A proline flanked by glycines, in a loop just before a helix, is the landmark of this site. Beside it lie a hydrophobic patch and several acidic side chains. The target is an HTH luxR-type domain-containing protein from Actinomycetes, and our binder is a nanobody.

Here is the target: MAPGDGTIAPGVTRRLIAEFAAPGRARRRPDGPGPAVLDALTRREREVLGCLSEGLSNADIARRLEMAEATVKSHVSRLLGKLELRSRVQAAVLGNELGLRGP

And here is the starting design: QVQLVESGGGLVQAGASLRLSCAASGSLSNIKIISAGWYRQAPGKQRELVAAILNPNGSTNYADSVKGRFTISRDRAKNMVYLQMNSLKPEDTAVYYCNFLLLGLYSATESWGQGTQVTVSS

Here is the predicted structure of the unmutated complex.
């Protein structure tokens, strides 16, 4: 059974994401078209996922994308549901593998 | 470690059908399959996406050249992905590779199969 992903403090989450964003990891994607998940996400969903990959809080995402924090919460919730992810940490890990960054 | 094995390739006449299968094996504990896809590479060409499926909800995406002829599907319980290829044309001749995007607790990786040859003669 996986540990409870939701028990990780926000500051710890950002540091873990920074470790996963190390240059070596980003440079290992194969040549050619990206994974199908990119085609399944809207532009706005990819932007939110990119911000999550940077370890941004909902408040930080709200400022970065110029939207209400409640709207950010809705986007994050829908993104997690769409991909059946258990936590923001899993979303951030996925976003880093996909090479996504916030605008 | 997850390993992917393709099967179902072969030599067929134009207009025929083939069904490719891709099986994931190995430990999948604490690993989520996010998406799966089929790619192909013809001699002298770059590998191209043929079809993809988002594993949780079954959403699909196809290359324009195969729309209406090919259908991707998956069996989540068996960790299988399939490609039904109908109305095959000589230009569909290629090595077909399956691909899974895998998500663990703190890692995400793509896994690729070894490929299966599909040859369509006129």
């Amino acid at each position: 059974m996986a540990p409870g992903d939701g028990t990780i403090a926000p500051g710890v989450t950002r540091r873990l994401i920074a470790e996963f964003a190390a240059p070596g990891r980003a440079r290992r994607r194969p040549d050619g078209p990206g994974p199908a998940v990119l085609d399944a996400l809207t532009r706005r969903e990819r932007e939110v996922l990119g911000c999550l990959s940077e370890g941004l809080s909902n408040a930080d995402i709200a400022r970065r994308l110029e939207m209400a924090e409640a709207t950010v919460k809705s986007h994050v919730s829908r993104l997690l549901g769409k991909l059946e992810l258990r936590s923001r940490v899993q979303a951030a890990v996925l976003g880093n593998e996909l090479g996504l960054r916030g605008p | 470690q997850v390993q992917l094995v393709e099967s179902g390739g072969g030599l067929v006449q134009a207009g025929a059908s083939l069904r490719l299968s891709c099986a994931a094996s190995g430990s999948l504990s604490n690993i989520k399959i996010i998406s799966a896809g089929w790619y192909r590479q013809a001699p002298g060409k770059q590998r191209e996406l043929v079809a993809a499926i988002l594993n949780p909800n079954g959403s699909t995406n196809y290359a324009d050249s195969v729309k209406g002829r090919f259908t991707i599907s998956r069996d989540r319980a068996k960790n299988m992905v399939y490609l039904q290829m109908n109305s095959l044309k000589p230009e569909d001749t290629a090595v077909y590779y399956c691909n899974f995007l895998l998500l663990g607790l703190y890692s995400a990786t793509e896994s690729w199969g070894q490929g299966t040859q599909v040859t369509v003669s006129s």

Every structure and every change in binding comes from prediction, and none from the lab. Residues are numbered sequentially along each chain, not by an antibody scheme.

We begin with L101V in the binder's CDR3, where leucine rests against the target's V37 and L94. The edit is predicted to weaken binding. The mutant cannot be placed with confidence, so we can only suspect that valine is too short for this patch. We keep the starting design.

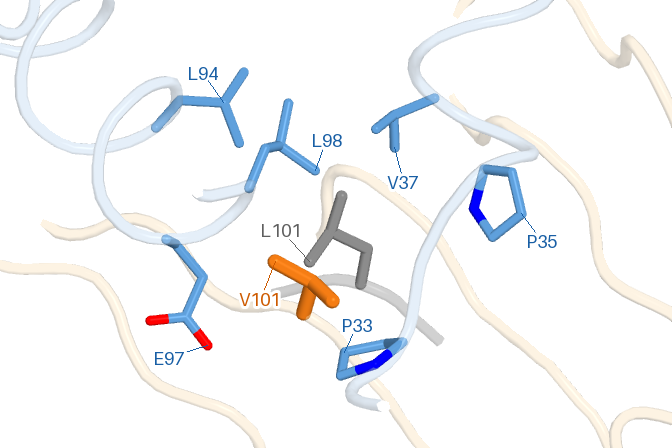
L101V near target P33, V37 and L94, with the old side chain gray, the new one orange and target residues blue. The close-ups each come from a single predicted structure, whose polar contacts are dashed; the text follows the consensus of the predictions, so the two can differ.

Next comes A36M/P56A. The alanine in CDR1 has no consistent target contact, and the proline in CDR2 sits against the target's L83 and E84. Together, the edits are expected to enhance affinity. Methionine only grazes the target's P33, alanine keeps the proline's partners, and the binder's Y39 and A52 lose earlier contacts. The contacts offer no clear explanation, and neither edit can be credited alone. Both enter the best design so far.

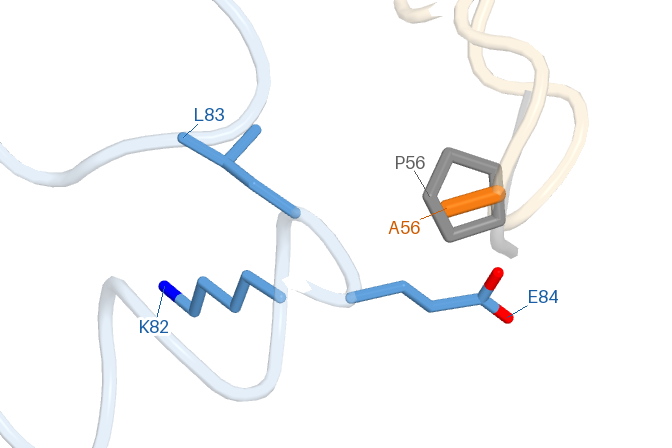
P56A beside target K82, L83 and E84.

On this background we revisit L101V, with the leucine now against the target's P33 and L94. Binding is predicted to weaken sharply. Again no reliable pose emerges, which suggests that leucine's reach matters in both settings.

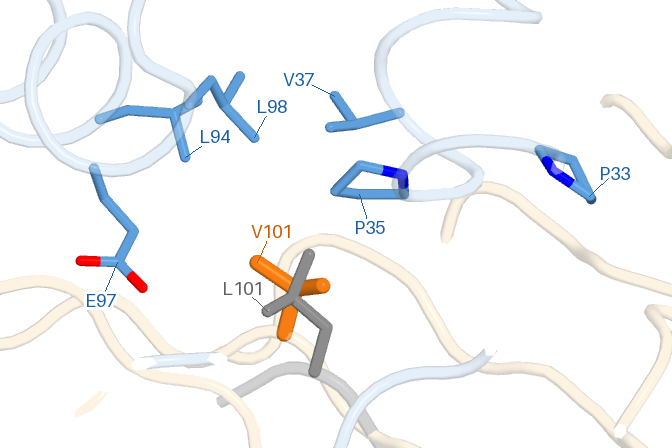
L101V near target P33, V37, L94 and L98.

E110T alters a CDR3 glutamate that hydrogen-bonds to the backbone of the target's G32 and lies near its E97. This mutant is predicted to strengthen binding. Threonine hydrogen-bonds to E97 through both side chain and backbone, and removing the repulsion between two acids probably helps. We carry it forward.

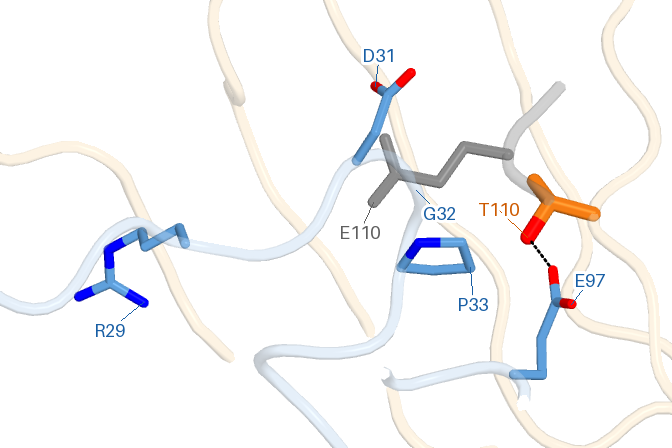
E110T among target G32, P33 and E97.

T110D then replaces that threonine, the partner of the target's E97. We expect reduced affinity. Aspartate puts negative charge near E97, the hydrogen bonds disappear, and the pose shifts, pulling the binder's S35 and Y39 off the proline loop. Repulsion is the likely cause, and threonine stays.

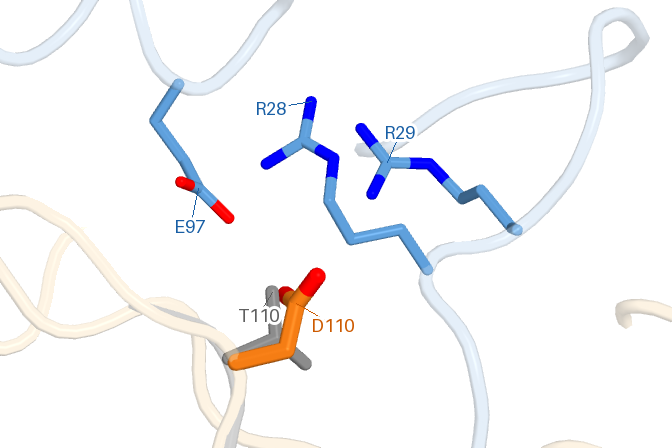
T110D with target R28, R29 and E97, the old binder overlaid on the new pose.

In CDR2, L54I changes a leucine lying on the target's A36, V37 and L83. The prediction is weaker binding. Isoleucine trades the target's A36 for A40, while the binder's S35, N61 and N99 each lose a contact. Branching close to the backbone may fit this spot poorly.

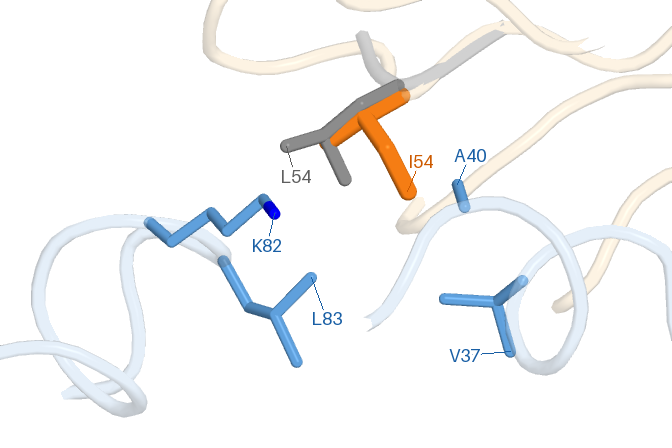
L54I against target V37, A40 and L83, the old binder overlaid on the new pose.

Also in CDR2 is N61E. The asparagine touches the target's P35 and D39 and hydrogen-bonds to the latter. Affinity is expected to fall steeply. Glutamate still reaches P35, but the hydrogen bond gives way to neighbouring negative charges, which probably explains the loss.

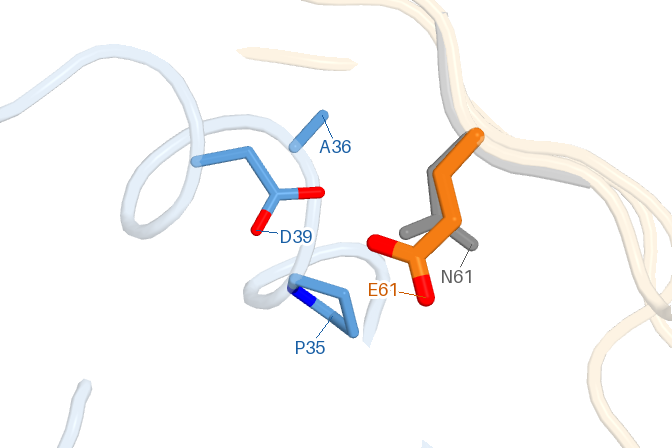
N61E beside target P35 and D39, the old binder overlaid on the new pose.

With L101F we return to the leucine on the target's P33 and L94. This edit is predicted to weaken binding greatly. The ring keeps those partners and adds the target's E97 and L98, yet the binder's N61 loses its hydrogen bond, and its N99 and A108 lose packing. The extra bulk seems to unsettle the wider interface.

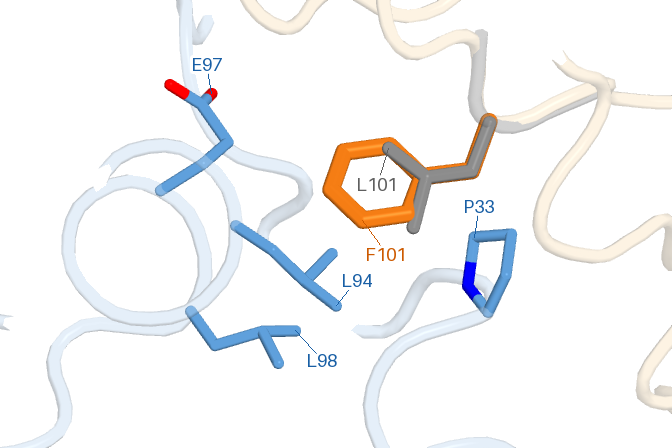
L101F among target P33, L94, E97 and L98, the old binder overlaid on the new pose.

L54W enlarges the leucine on the target's A36, V37 and L83. Predicted binding is essentially unchanged. Tryptophan also reaches the target's A40, L41 and K82, but the binder's T110 loses its hydrogen bonds. Gains and losses may cancel, and leucine remains in the best design so far.

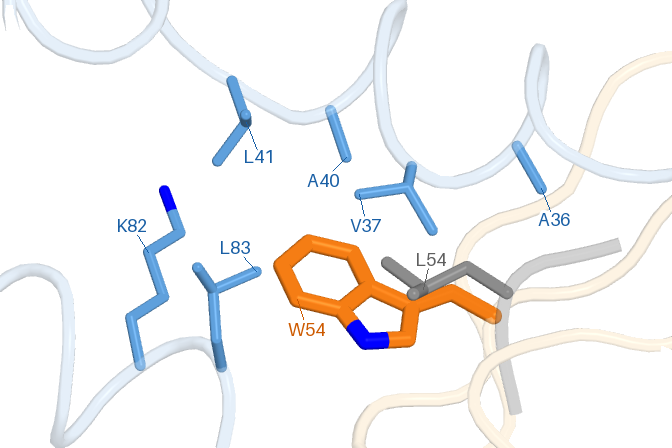
L54W across target V37, A40, L41, K82 and L83.

In CDR1, I34S replaces an isoleucine that leans on the target's L94. The mutant is expected to reduce affinity severely. Its pose is too uncertain to read, but a small polar group is plausibly a poor cover for a hydrophobic surface.

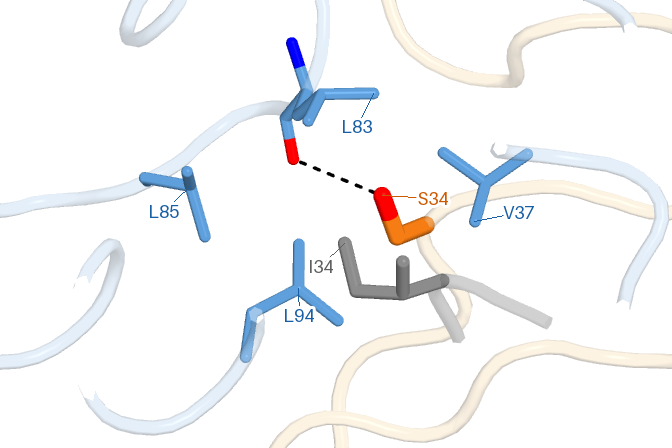
I34S near target V37, L83, L85 and L94.

N99H changes a CDR3 asparagine nestled against the target's G32 and P33. Binding is predicted to weaken. Histidine retains only P33, and the binder's S35, A52 and W112 lose packing on the same loop. The ring may be too large to let them settle.

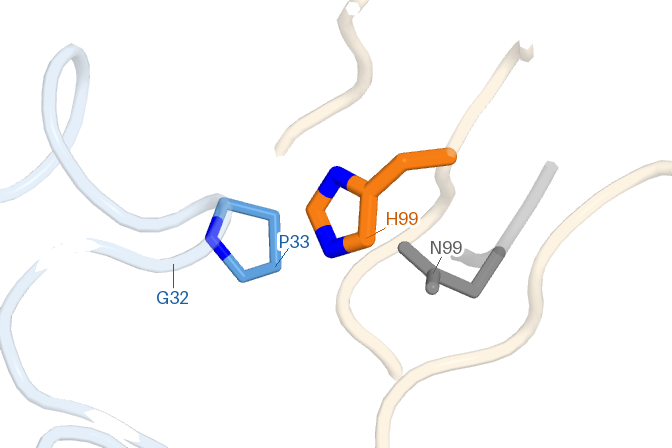
N99H beside target G32 and P33.

Back in CDR2, S59T alters a serine that just brushes the target's A36. Here the expectation is enhanced affinity. Threonine sits against the target's D39 and A40, so its added methyl group probably improves the fit to that helix. The binder's T110 loses its side-chain hydrogen bond, but this becomes the best design so far.

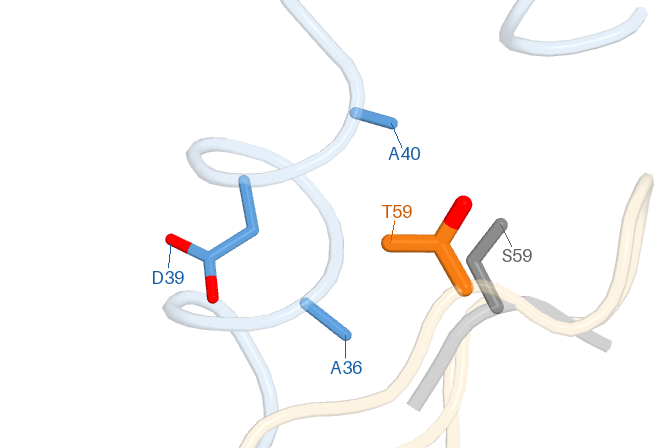
S59T near target A36, D39 and A40.

T110V swaps a threonine whose backbone still hydrogen-bonds to the target's E97. The edit is predicted to strengthen binding. Valine gives up that bond and lies on the target's G32 and P33. A methyl in place of the hydroxyl apparently suits the proline loop while keeping the position uncharged. We adopt it.

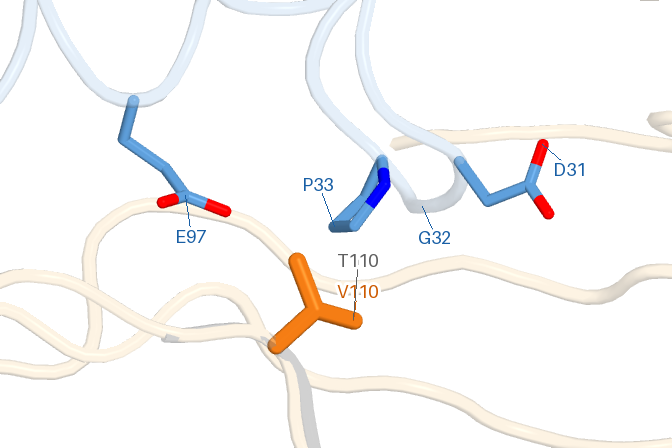
T110V among target G32, P33 and E97, the old binder overlaid on the new pose.

M36F takes the CDR1 methionine that skims the target's P33 and makes it aromatic. Expected affinity stays about level. Phenylalanine makes equally scant contact, so this side chain probably contributes little directly. Methionine stays.

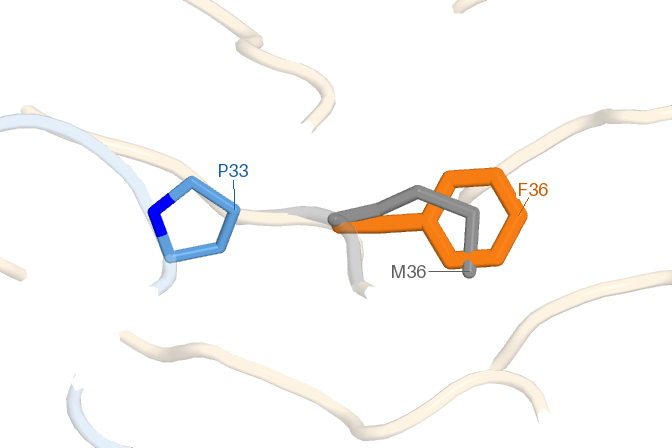
M36F near target P33.

Next door, G37L adds a side chain to a glycine that hardly meets the target's P33. The mutant is predicted to weaken binding markedly. Leucine reaches the target's P35, but the binder's S35 loses its hold on P33, and its Y39 no longer packs on G32. The loop likely needs the space glycine leaves.

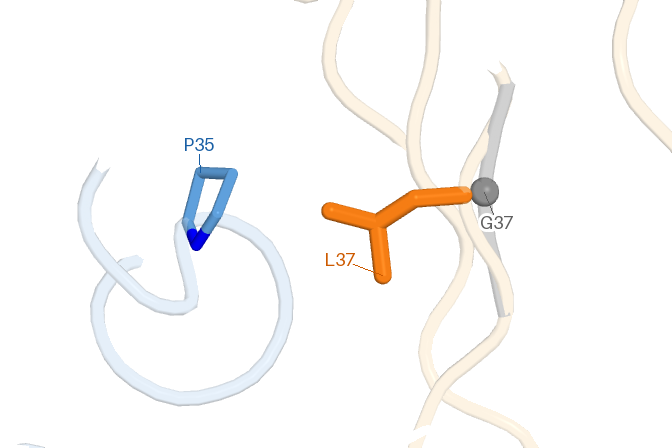
G37L beside target P35, the old binder overlaid on the new pose.

A56W changes the CDR2 alanine against the target's L83 and E84. A large drop in affinity is expected. Tryptophan contacts the target's K82 and E84 but leaves L83, as does the binder's L54, and the binder's I34 comes off L94. Despite new CDR3 contacts, the ring seems to lever the nanobody away from the hydrophobic patch.

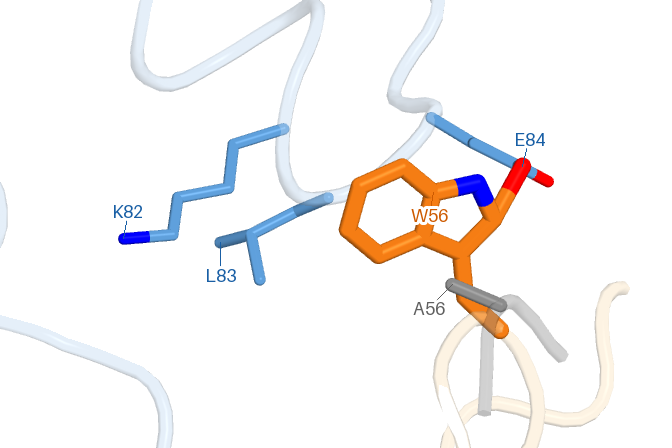
A56W beside target K82, L83 and E84.

S107T modifies a CDR3 serine on the fringe of the target's V93. Predicted binding holds roughly steady. Threonine is just as peripheral, so its methyl probably finds little to fill, and we keep serine.

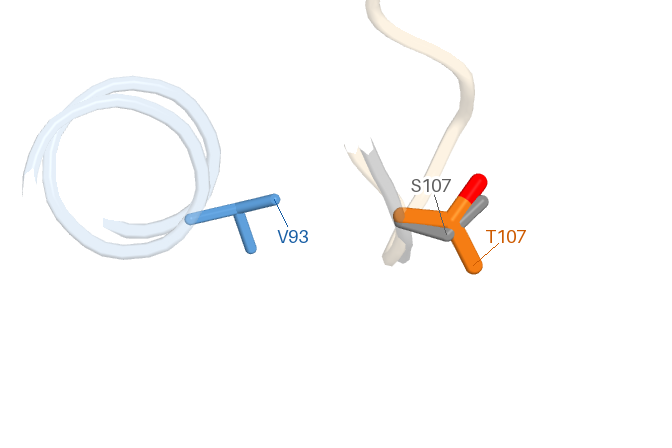
S107T near target V93, the old binder overlaid on the new pose.

The best design overall carries A36M/P56A/S59T/E110V. It has a confidently modelled interface and is predicted to bind far more strongly than the start.

Its sequence is: QVQLVESGGGLVQAGASLRLSCAASGSLSNIKIISMGWYRQAPGKQRELVAAILNANGTTNYADSVKGRFTISRDRAKNMVYLQMNSLKPEDTAVYYCNFLLLGLYSATVSWGQGTQVTVSS

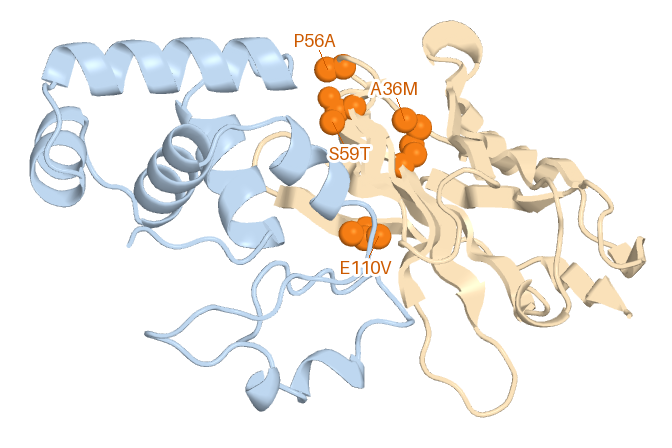
The final complex, with the target pale blue, the binder pale orange and side chains that differ from the start as orange spheres.

So what does this target want? On its hydrophobic patch, the predictions favor aliphatic side chains of the right size: the binder's I34 and L101 on the target's L94, and the binder's L54 on the target's V37 and L83. Position 54 tolerates tryptophan but prefers leucine to isoleucine, while position 101 prefers leucine to both valine and phenylalanine.

Around the target's G32 and P33, they favor a close fit, with binder glycine at 37, compact asparagine at 99 and valine at 110, alongside backbone hydrogen bonds from the binder's S35 and Y39. The target's D39 is best met by the neutral T59 and N61 of CDR2. Its E84 pairs with the binder's K32 and R76 in the model, though no edit tests those.

What the predictions advise against is negative charge at binder positions 61 and 110, a small polar residue at 34, and added bulk at 37, 56, 99 or 101, where a larger side chain tends to cost its neighbours their contacts.